The target is a pyridoxamine 5'-phosphate oxidase N-terminal domain-containing protein from Actinomycetes: MAHSDEFLAFWGERHLCTLTTLRPDGTPHVVPVGVTYDPETATARVITHGASRKARNLRDGGVAVVCQVDGARWSTLEGVAAVRGDATAVADAERRYALRYREPRPNPERVVIEIQVTRFLGTLR

The starting binder was this nanobody (VHH): QLQLVESGGGLVQAGGSMRLSCAASRNTFNYRVGWHRQAPGKQRELVAKIIINDMTYADSVKGRFTISRDNTKNTVYLQMNSLKVEDTAVYYCAAKDFRIAQTYWGQGTQVTVSS

Backbone model:
Amino acid sequence: MAHSDEFLAFWGERHLCTLTTLRPDGTPHVVPVGVTYDPETATARVITHGASRKARNLRDGGVAVVCQVDGARWSTLEGVAAVRGDATAVADAERRYALRYREPRPNPERVVIEIQVTRFLGTLR
Amino acid sequence: QLQLVESGGGLVQAGGSMRLSCAASRNTFNYRVGWHRQAPGKQRELVAKIIINDMTYADSVKGRFTISRDNTKNTVYLQMNSLKVEDTAVYYCAAKDFRIAQTYWGQGTQVTVSS
């Protein structure tokens, strides 16, 4: 396995992250999000409203970057993302979100941004 | 402040099975939770650990022991199959909080494997 215990614990701790996506004109869009990371599949997940700018920026797929910082500890996950709206993917992402953060409020317009992570940066790996 | 209570130990014949439980007083999702054991006259050794869904085993127990967790019950399990007399030990649950470099230990549960 490529990840240290410290890396895994950091991604299990309750931290908000930034999500960076690209707008249609190529300019960056950066907002705070909750993230869950699955080391088994190297997948990062962000739940959000389907009409949000972050979801619309990834409508046809694209690059996405998430980062979390806690003092000197930081970790960035870079990858290629797709948006899923099917009930199974959303329910799975909501369950994972609840484990790390809290039960999400009901939202029938929720989608999940799934990021296949291809690069890891930071003081923890 | 984090409390861990082991249960499920006892006497079992070689070749048998036993399941240990480690109940935590709160969610340990971001902790490394592990089972350690200490046989008479030996040093305490790590048997298995889980963090998120990443699991690691000592070579001596691979294929025989399985660690798992039930997040709804704040409980981590150790399923022990094909038990050997050499598995006789006190088994301890431990949870490490990397934010403060602190490890919490339970009081231990005795496992005795008879031939």

The site centred on the target's N-terminal helix, where acidic D5 and E6 lie beside nonpolar L8, A9 and G12. The binder's CDR1 met target G12, E13, L99 and R100, and its R32 joined K49 of CDR2 in salt bridges to target D5. CDR2 also covered target L8 and reached D38, P39 and E40, while CDR3 lay against D5, E6, A9 and E13.

All structures and binding outcomes here were computed by structure prediction, not measured. Numbering is sequential along each chain and follows no antibody scheme. Every substitution was in the binder, and each variant was built from and compared with the working design, meaning the best one up to that point.

F98N, in CDR3, was predicted to bind far worse than the starting design. The phenylalanine ring had rested on target D5, E6 and A9, and with asparagine there the binder could not be placed reliably. A small polar amide probably cannot replace the broad surface that a ring presents to a helix.

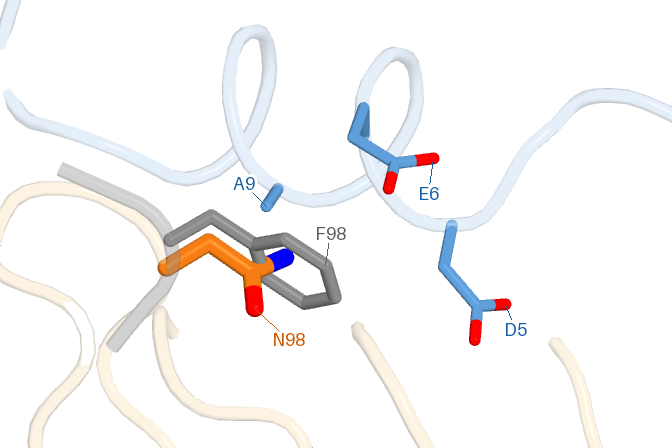
F98N beside target D5, E6 and A9, with the old side chain in gray, the new one in orange and target residues in blue. Here and below, any dashes link polar atoms that lie close in one sampled model; a bond that most other predictions lack is treated as absent in the text.

F98Y also scored far below the working design. Tyrosine retains the ring that had covered target D5, E6 and A9, yet no dependable binding mode emerged. The only addition is a hydroxyl, which may have lacked room or been costly to strip of water.

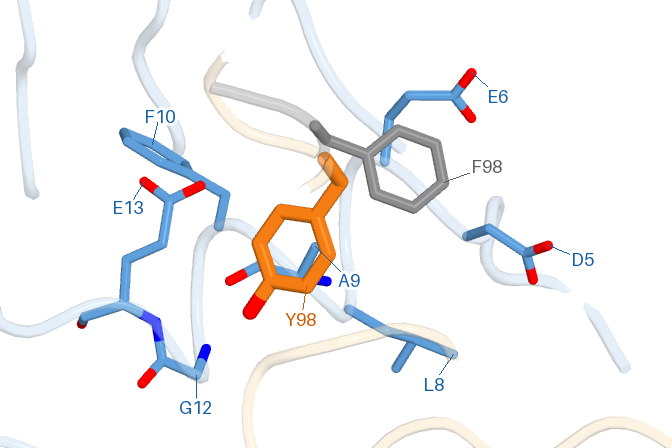
F98Y laid onto the earlier pose, with target residues including D5, E6, A9 and E13.

I51P, in CDR2, was expected to reduce affinity sharply. Isoleucine had sat against target D5, L8 and A9, in the middle of the site, whereas the variant's position on the target was uncertain. Proline offers less reach and constrains the backbone, so both the packing and the loop shape may have suffered.

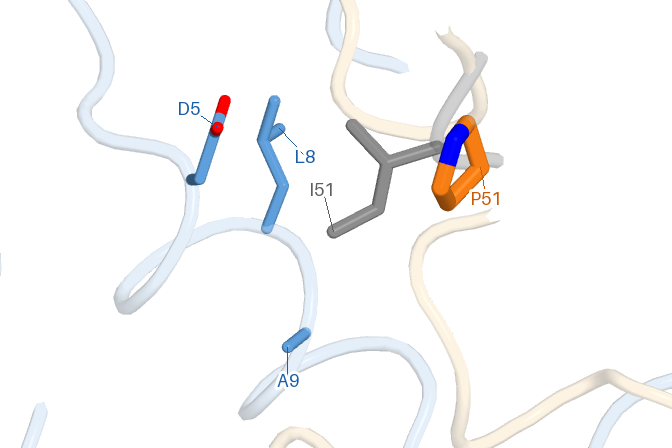
I51P superimposed on the earlier pose, next to target D5, L8 and A9.

With N30I in CDR1, predicted binding was much weaker. The asparagine had lain against target G12 and E13 at the end of the helix, and isoleucine gave no convincing complex. A branched hydrocarbon plausibly fits poorly so close to the target's backbone and a charged glutamate.

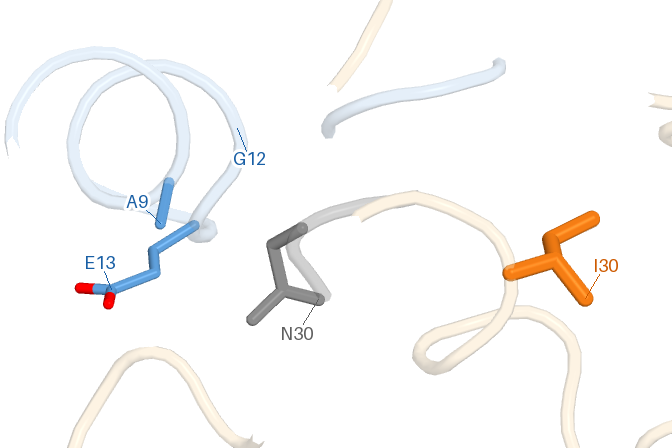
N30I overlaid on the earlier pose, near target A9, G12 and E13.

I52M, in CDR2, was expected to hurt binding. Isoleucine had made a hydrophobic contact with target L8, but the methionine variant had no well-defined placement. Since both side chains are nonpolar, hydrophobicity alone seemed insufficient, and methionine's extra flexibility may have been a cost.

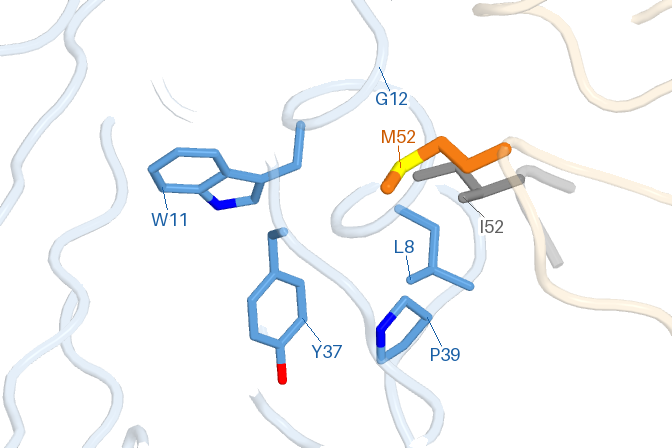
I52M with target L8, W11, G12, Y37 and P39.

At the next CDR2 position, N53P was predicted to bind much worse. The asparagine had hydrogen bonded to target D38 and E40 while touching P39, and the variant yielded no trustworthy arrangement. Proline has no hydrogen bond donor to offer those acidic residues, and it may also have distorted the turn.

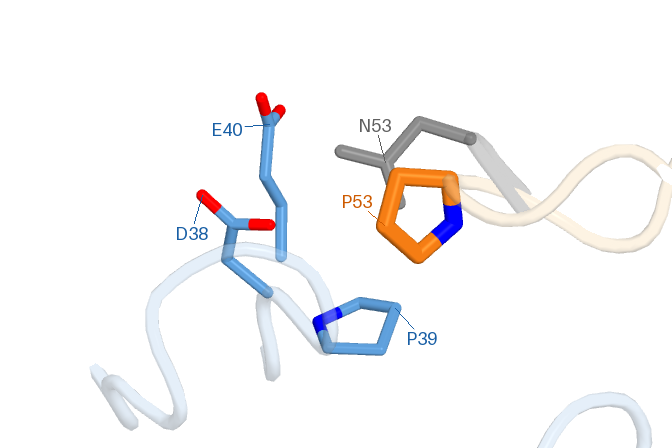
N53P laid onto the earlier pose, beside target D38, P39 and E40.

D54N, also in CDR2, scored below the working design. Aspartate had touched target L8, and the variant was placed too uncertainly to assign new contacts. Removing the negative charge while keeping the size was therefore no benefit, for reasons the contacts did not reveal.

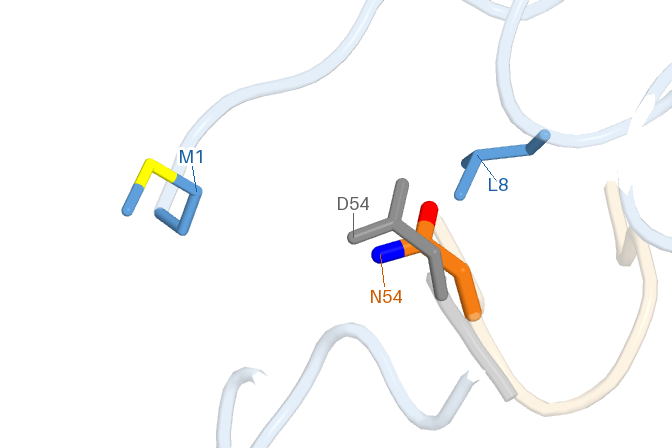
D54N with target M1 and L8.

Predicted binding was far weaker with I51F. The isoleucine's fit against target D5, L8 and A9 gave way to an unsettled complex. Phenylalanine is also hydrophobic, but its large, rigid ring was probably too bulky where CDR2 pressed against the helix.

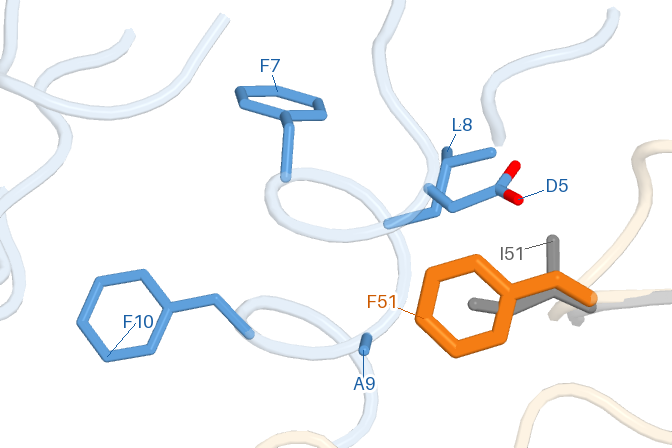
I51F superimposed on the earlier pose, with target D5, F7, L8, A9 and F10.

I51R was expected to reduce affinity as well. Arginine could in principle pair with target D5, but no reliable arrangement replaced the isoleucine's contacts with D5, L8 and A9. The setback was smaller than with proline or phenylalanine, perhaps because a flexible chain can bend aside while still offering some hydrocarbon surface.

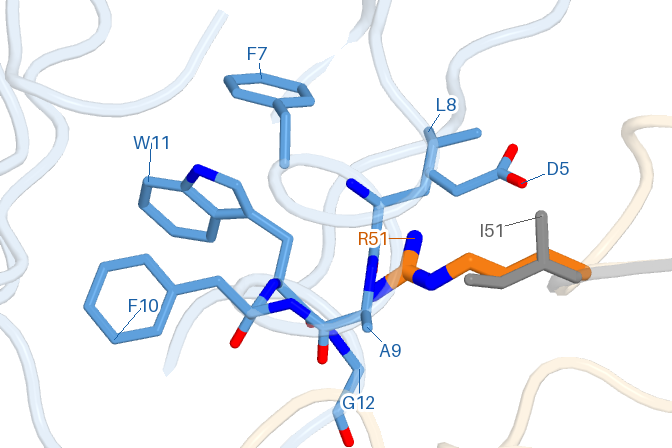
I51R overlaid on the earlier pose, with target residues including D5, L8, A9 and W11.

D54R was predicted to bind better, and it became the working design. Where aspartate had touched only target L8, arginine kept that contact, formed a salt bridge with E40 and hydrogen bonded to the backbone of M1 and P39. Given the result for neutral asparagine, the gain probably came from arginine's length, positive charge and hydrogen bond donors, more than from simply losing an acid.

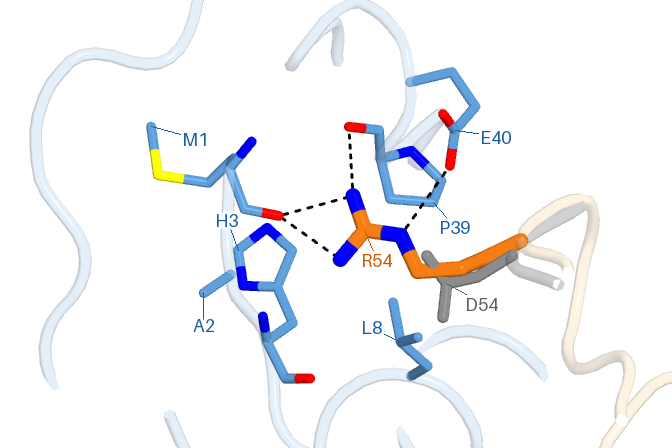
D54R with target M1, A2, H3, L8, P39 and E40.

R99Y, in CDR3, scored far below this new working design. Arginine had leaned on target E13, and with tyrosine the binder found no clear position. Although the original contact was not a salt bridge, a flexible, positive side chain likely suited this acidic surface better than a neutral ring.

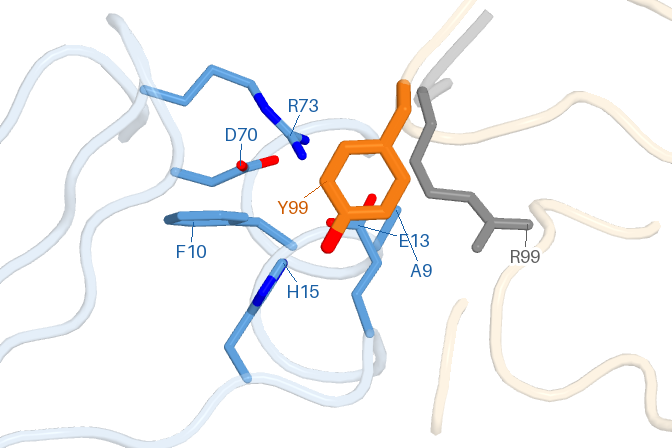
R99Y laid onto the earlier pose, with target residues including E13, H15, D70 and R73.

R32H, in CDR1, was expected to hurt binding badly. Arginine had both lain against target D5 and formed a salt bridge with it, while the histidine variant could not be located on the target with any certainty. Histidine is shorter and mostly uncharged at neutral pH, so it probably could not maintain the ion pair.

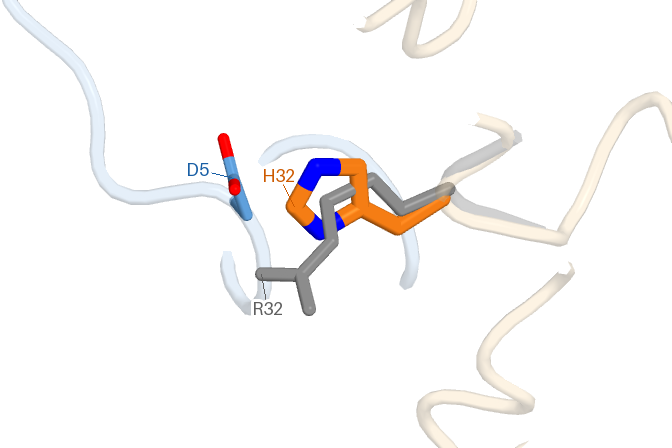
R32H superimposed on the earlier pose, beside target D5.

Y31L, in CDR1, was expected to enhance affinity and was carried forward alongside D54R. Neither tyrosine nor leucine made a persistent contact with the target, so the contacts did not explain the gain. One possibility is that leucine helped shape the loop holding the binder's F29, N30 and R32.

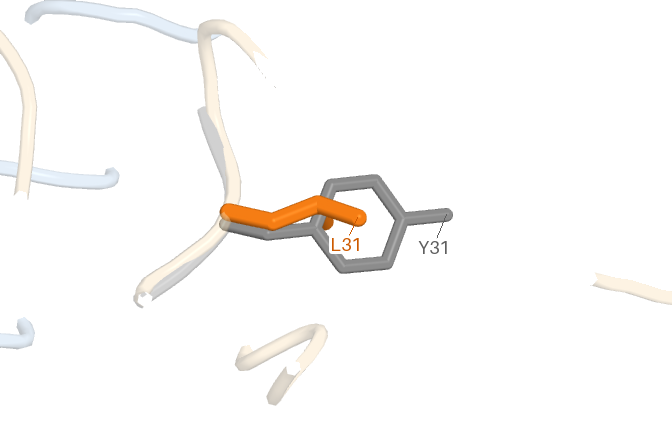
Y31L, with no target residue close enough to be drawn.

R32N was predicted to bind far worse than the working design. Asparagine still hydrogen bonded to target D5, but arginine's salt bridge and packing against that residue were gone. Together with R32H, this suggested that the position needed a long, positively charged side chain, and that a neutral hydrogen bond was a poor replacement.

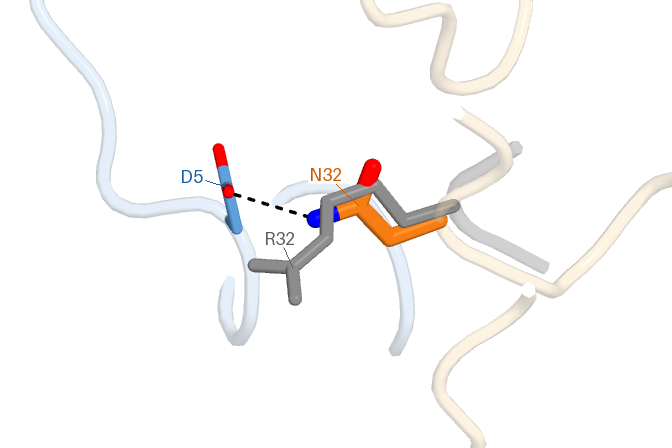
R32N with target D5.

With I52L in CDR2, predicted binding was stronger, and the substitution joined Y31L and D54R in the working design. Isoleucine had reached only target L8, whereas leucine touched L8, W11 and P39. The two are isomers, so moving the branch one carbon outward apparently let the side chain fill this nonpolar patch more fully. The earlier loss with unbranched methionine also pointed to shape as the deciding factor.

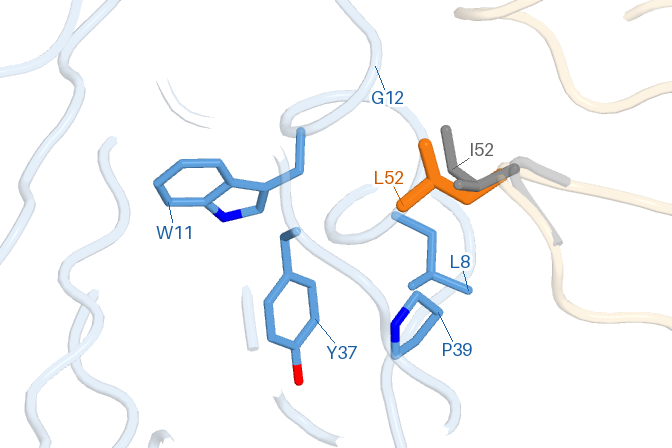
I52L with target L8, W11, G12, Y37 and P39.

F98H scored below the updated working design. Histidine kept the phenylalanine's contacts with target D5, E6 and A9, but elsewhere the binder's R32 lost its packing against D5. A smaller, more polar ring seemed able to occupy the spot without serving it as well, consistent with the losses for asparagine and tyrosine, which also add polarity.

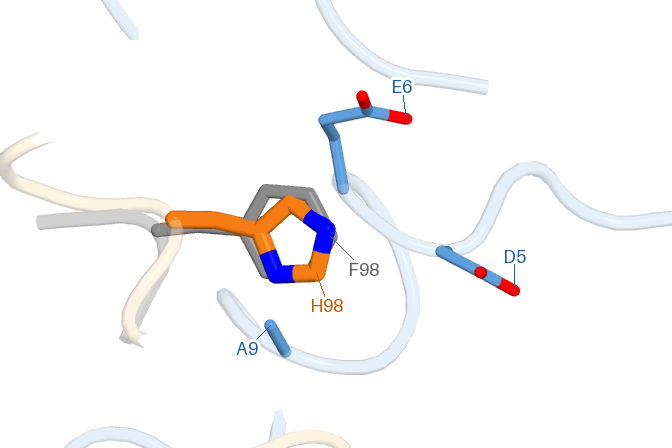
F98H with target D5, E6 and A9.

N30T was expected to reduce affinity greatly. The binder adopted a different pose, in which threonine touched target V80 and Q116 in place of the asparagine's G12 and E13. Those new contacts more likely reflected loss of the original fit than a useful second site. Threonine and isoleucine both branch at the beta carbon, a shape this part of CDR1 may not tolerate.

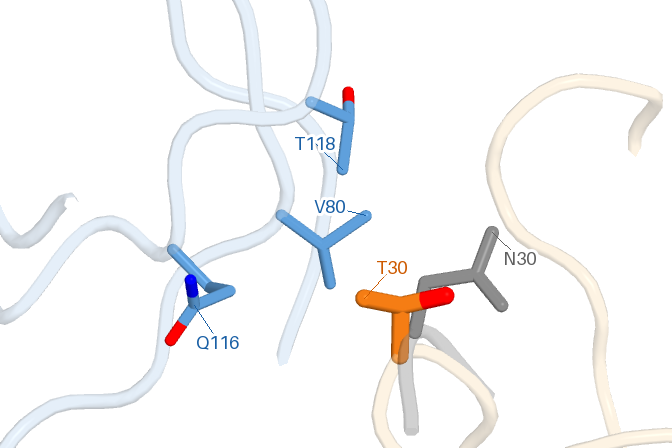
N30T with the old binder laid onto the new pose, near target V80, Q116 and T118.

For I51N, predicted binding was much weaker. Asparagine hydrogen bonded to the backbone of target D5 and still touched L8, but it lost the isoleucine's packing against D5 and A9. The new bond apparently did not repay the cost of putting a polar amide into a largely nonpolar contact.

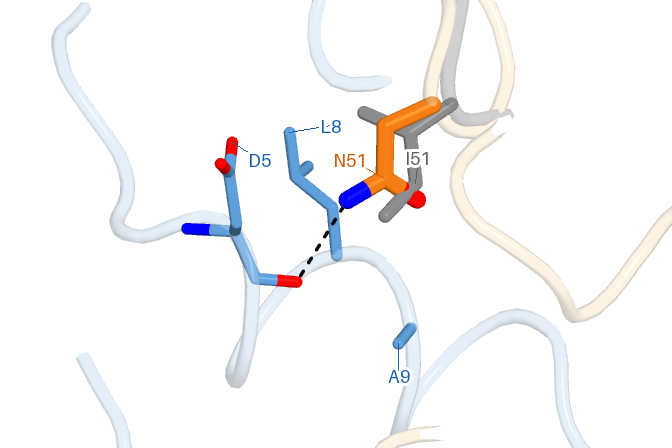
I51N with target D5, L8 and A9.

The best design overall combined Y31L, I52L and D54R, and was predicted to bind far better than the start: QLQLVESGGGLVQAGGSMRLSCAASRNTFNLRVGWHRQAPGKQRELVAKIILNRMTYADSVKGRFTISRDNTKNTVYLQMNSLKVEDTAVYYCAAKDFRIAQTYWGQGTQVTVSS

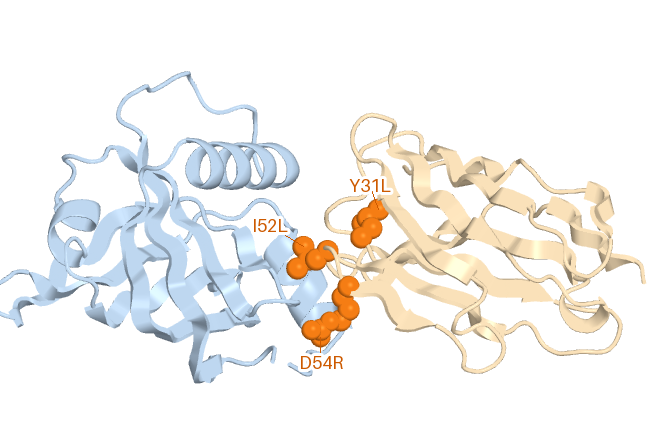
The whole final complex, with the target in pale blue, the binder in pale orange and the side chains that differ from the start as orange spheres.

The predictions favored a binder that lays well-fitted nonpolar side chains on the target's N-terminal helix and meets the surrounding acids with long, positive ones. In the centre, that meant the binder's I51 against target D5, L8 and A9, its F98 over D5, E6 and A9, and its L52 in the patch formed by L8, W11 and P39. Around these, binder R32 and K49 paired with target D5, binder R54 reached target E40 and nearby backbone, and binder R99 rested on target E13.

Asparagine was preferred at binder position 30, beside target G12 and E13, and at 53, where in the final design it hydrogen bonded to target D38 and touched P39. Leucine was favored over tyrosine at 31 without any steady contact. The binder's F29 and framework N71 both touched target L99, but like K49 they were never varied, so their importance was untested.

The predictions argued against proline at binder positions 51 and 53, beta branching at 30, bulk or polarity at 51, methionine at 52, added polarity at 98, and the neutral replacements tried at 32, 54 and 99. Chemical similarity was a poor guide on its own: F98Y and I52L are both conservative substitutions, yet they moved predicted binding in opposite directions.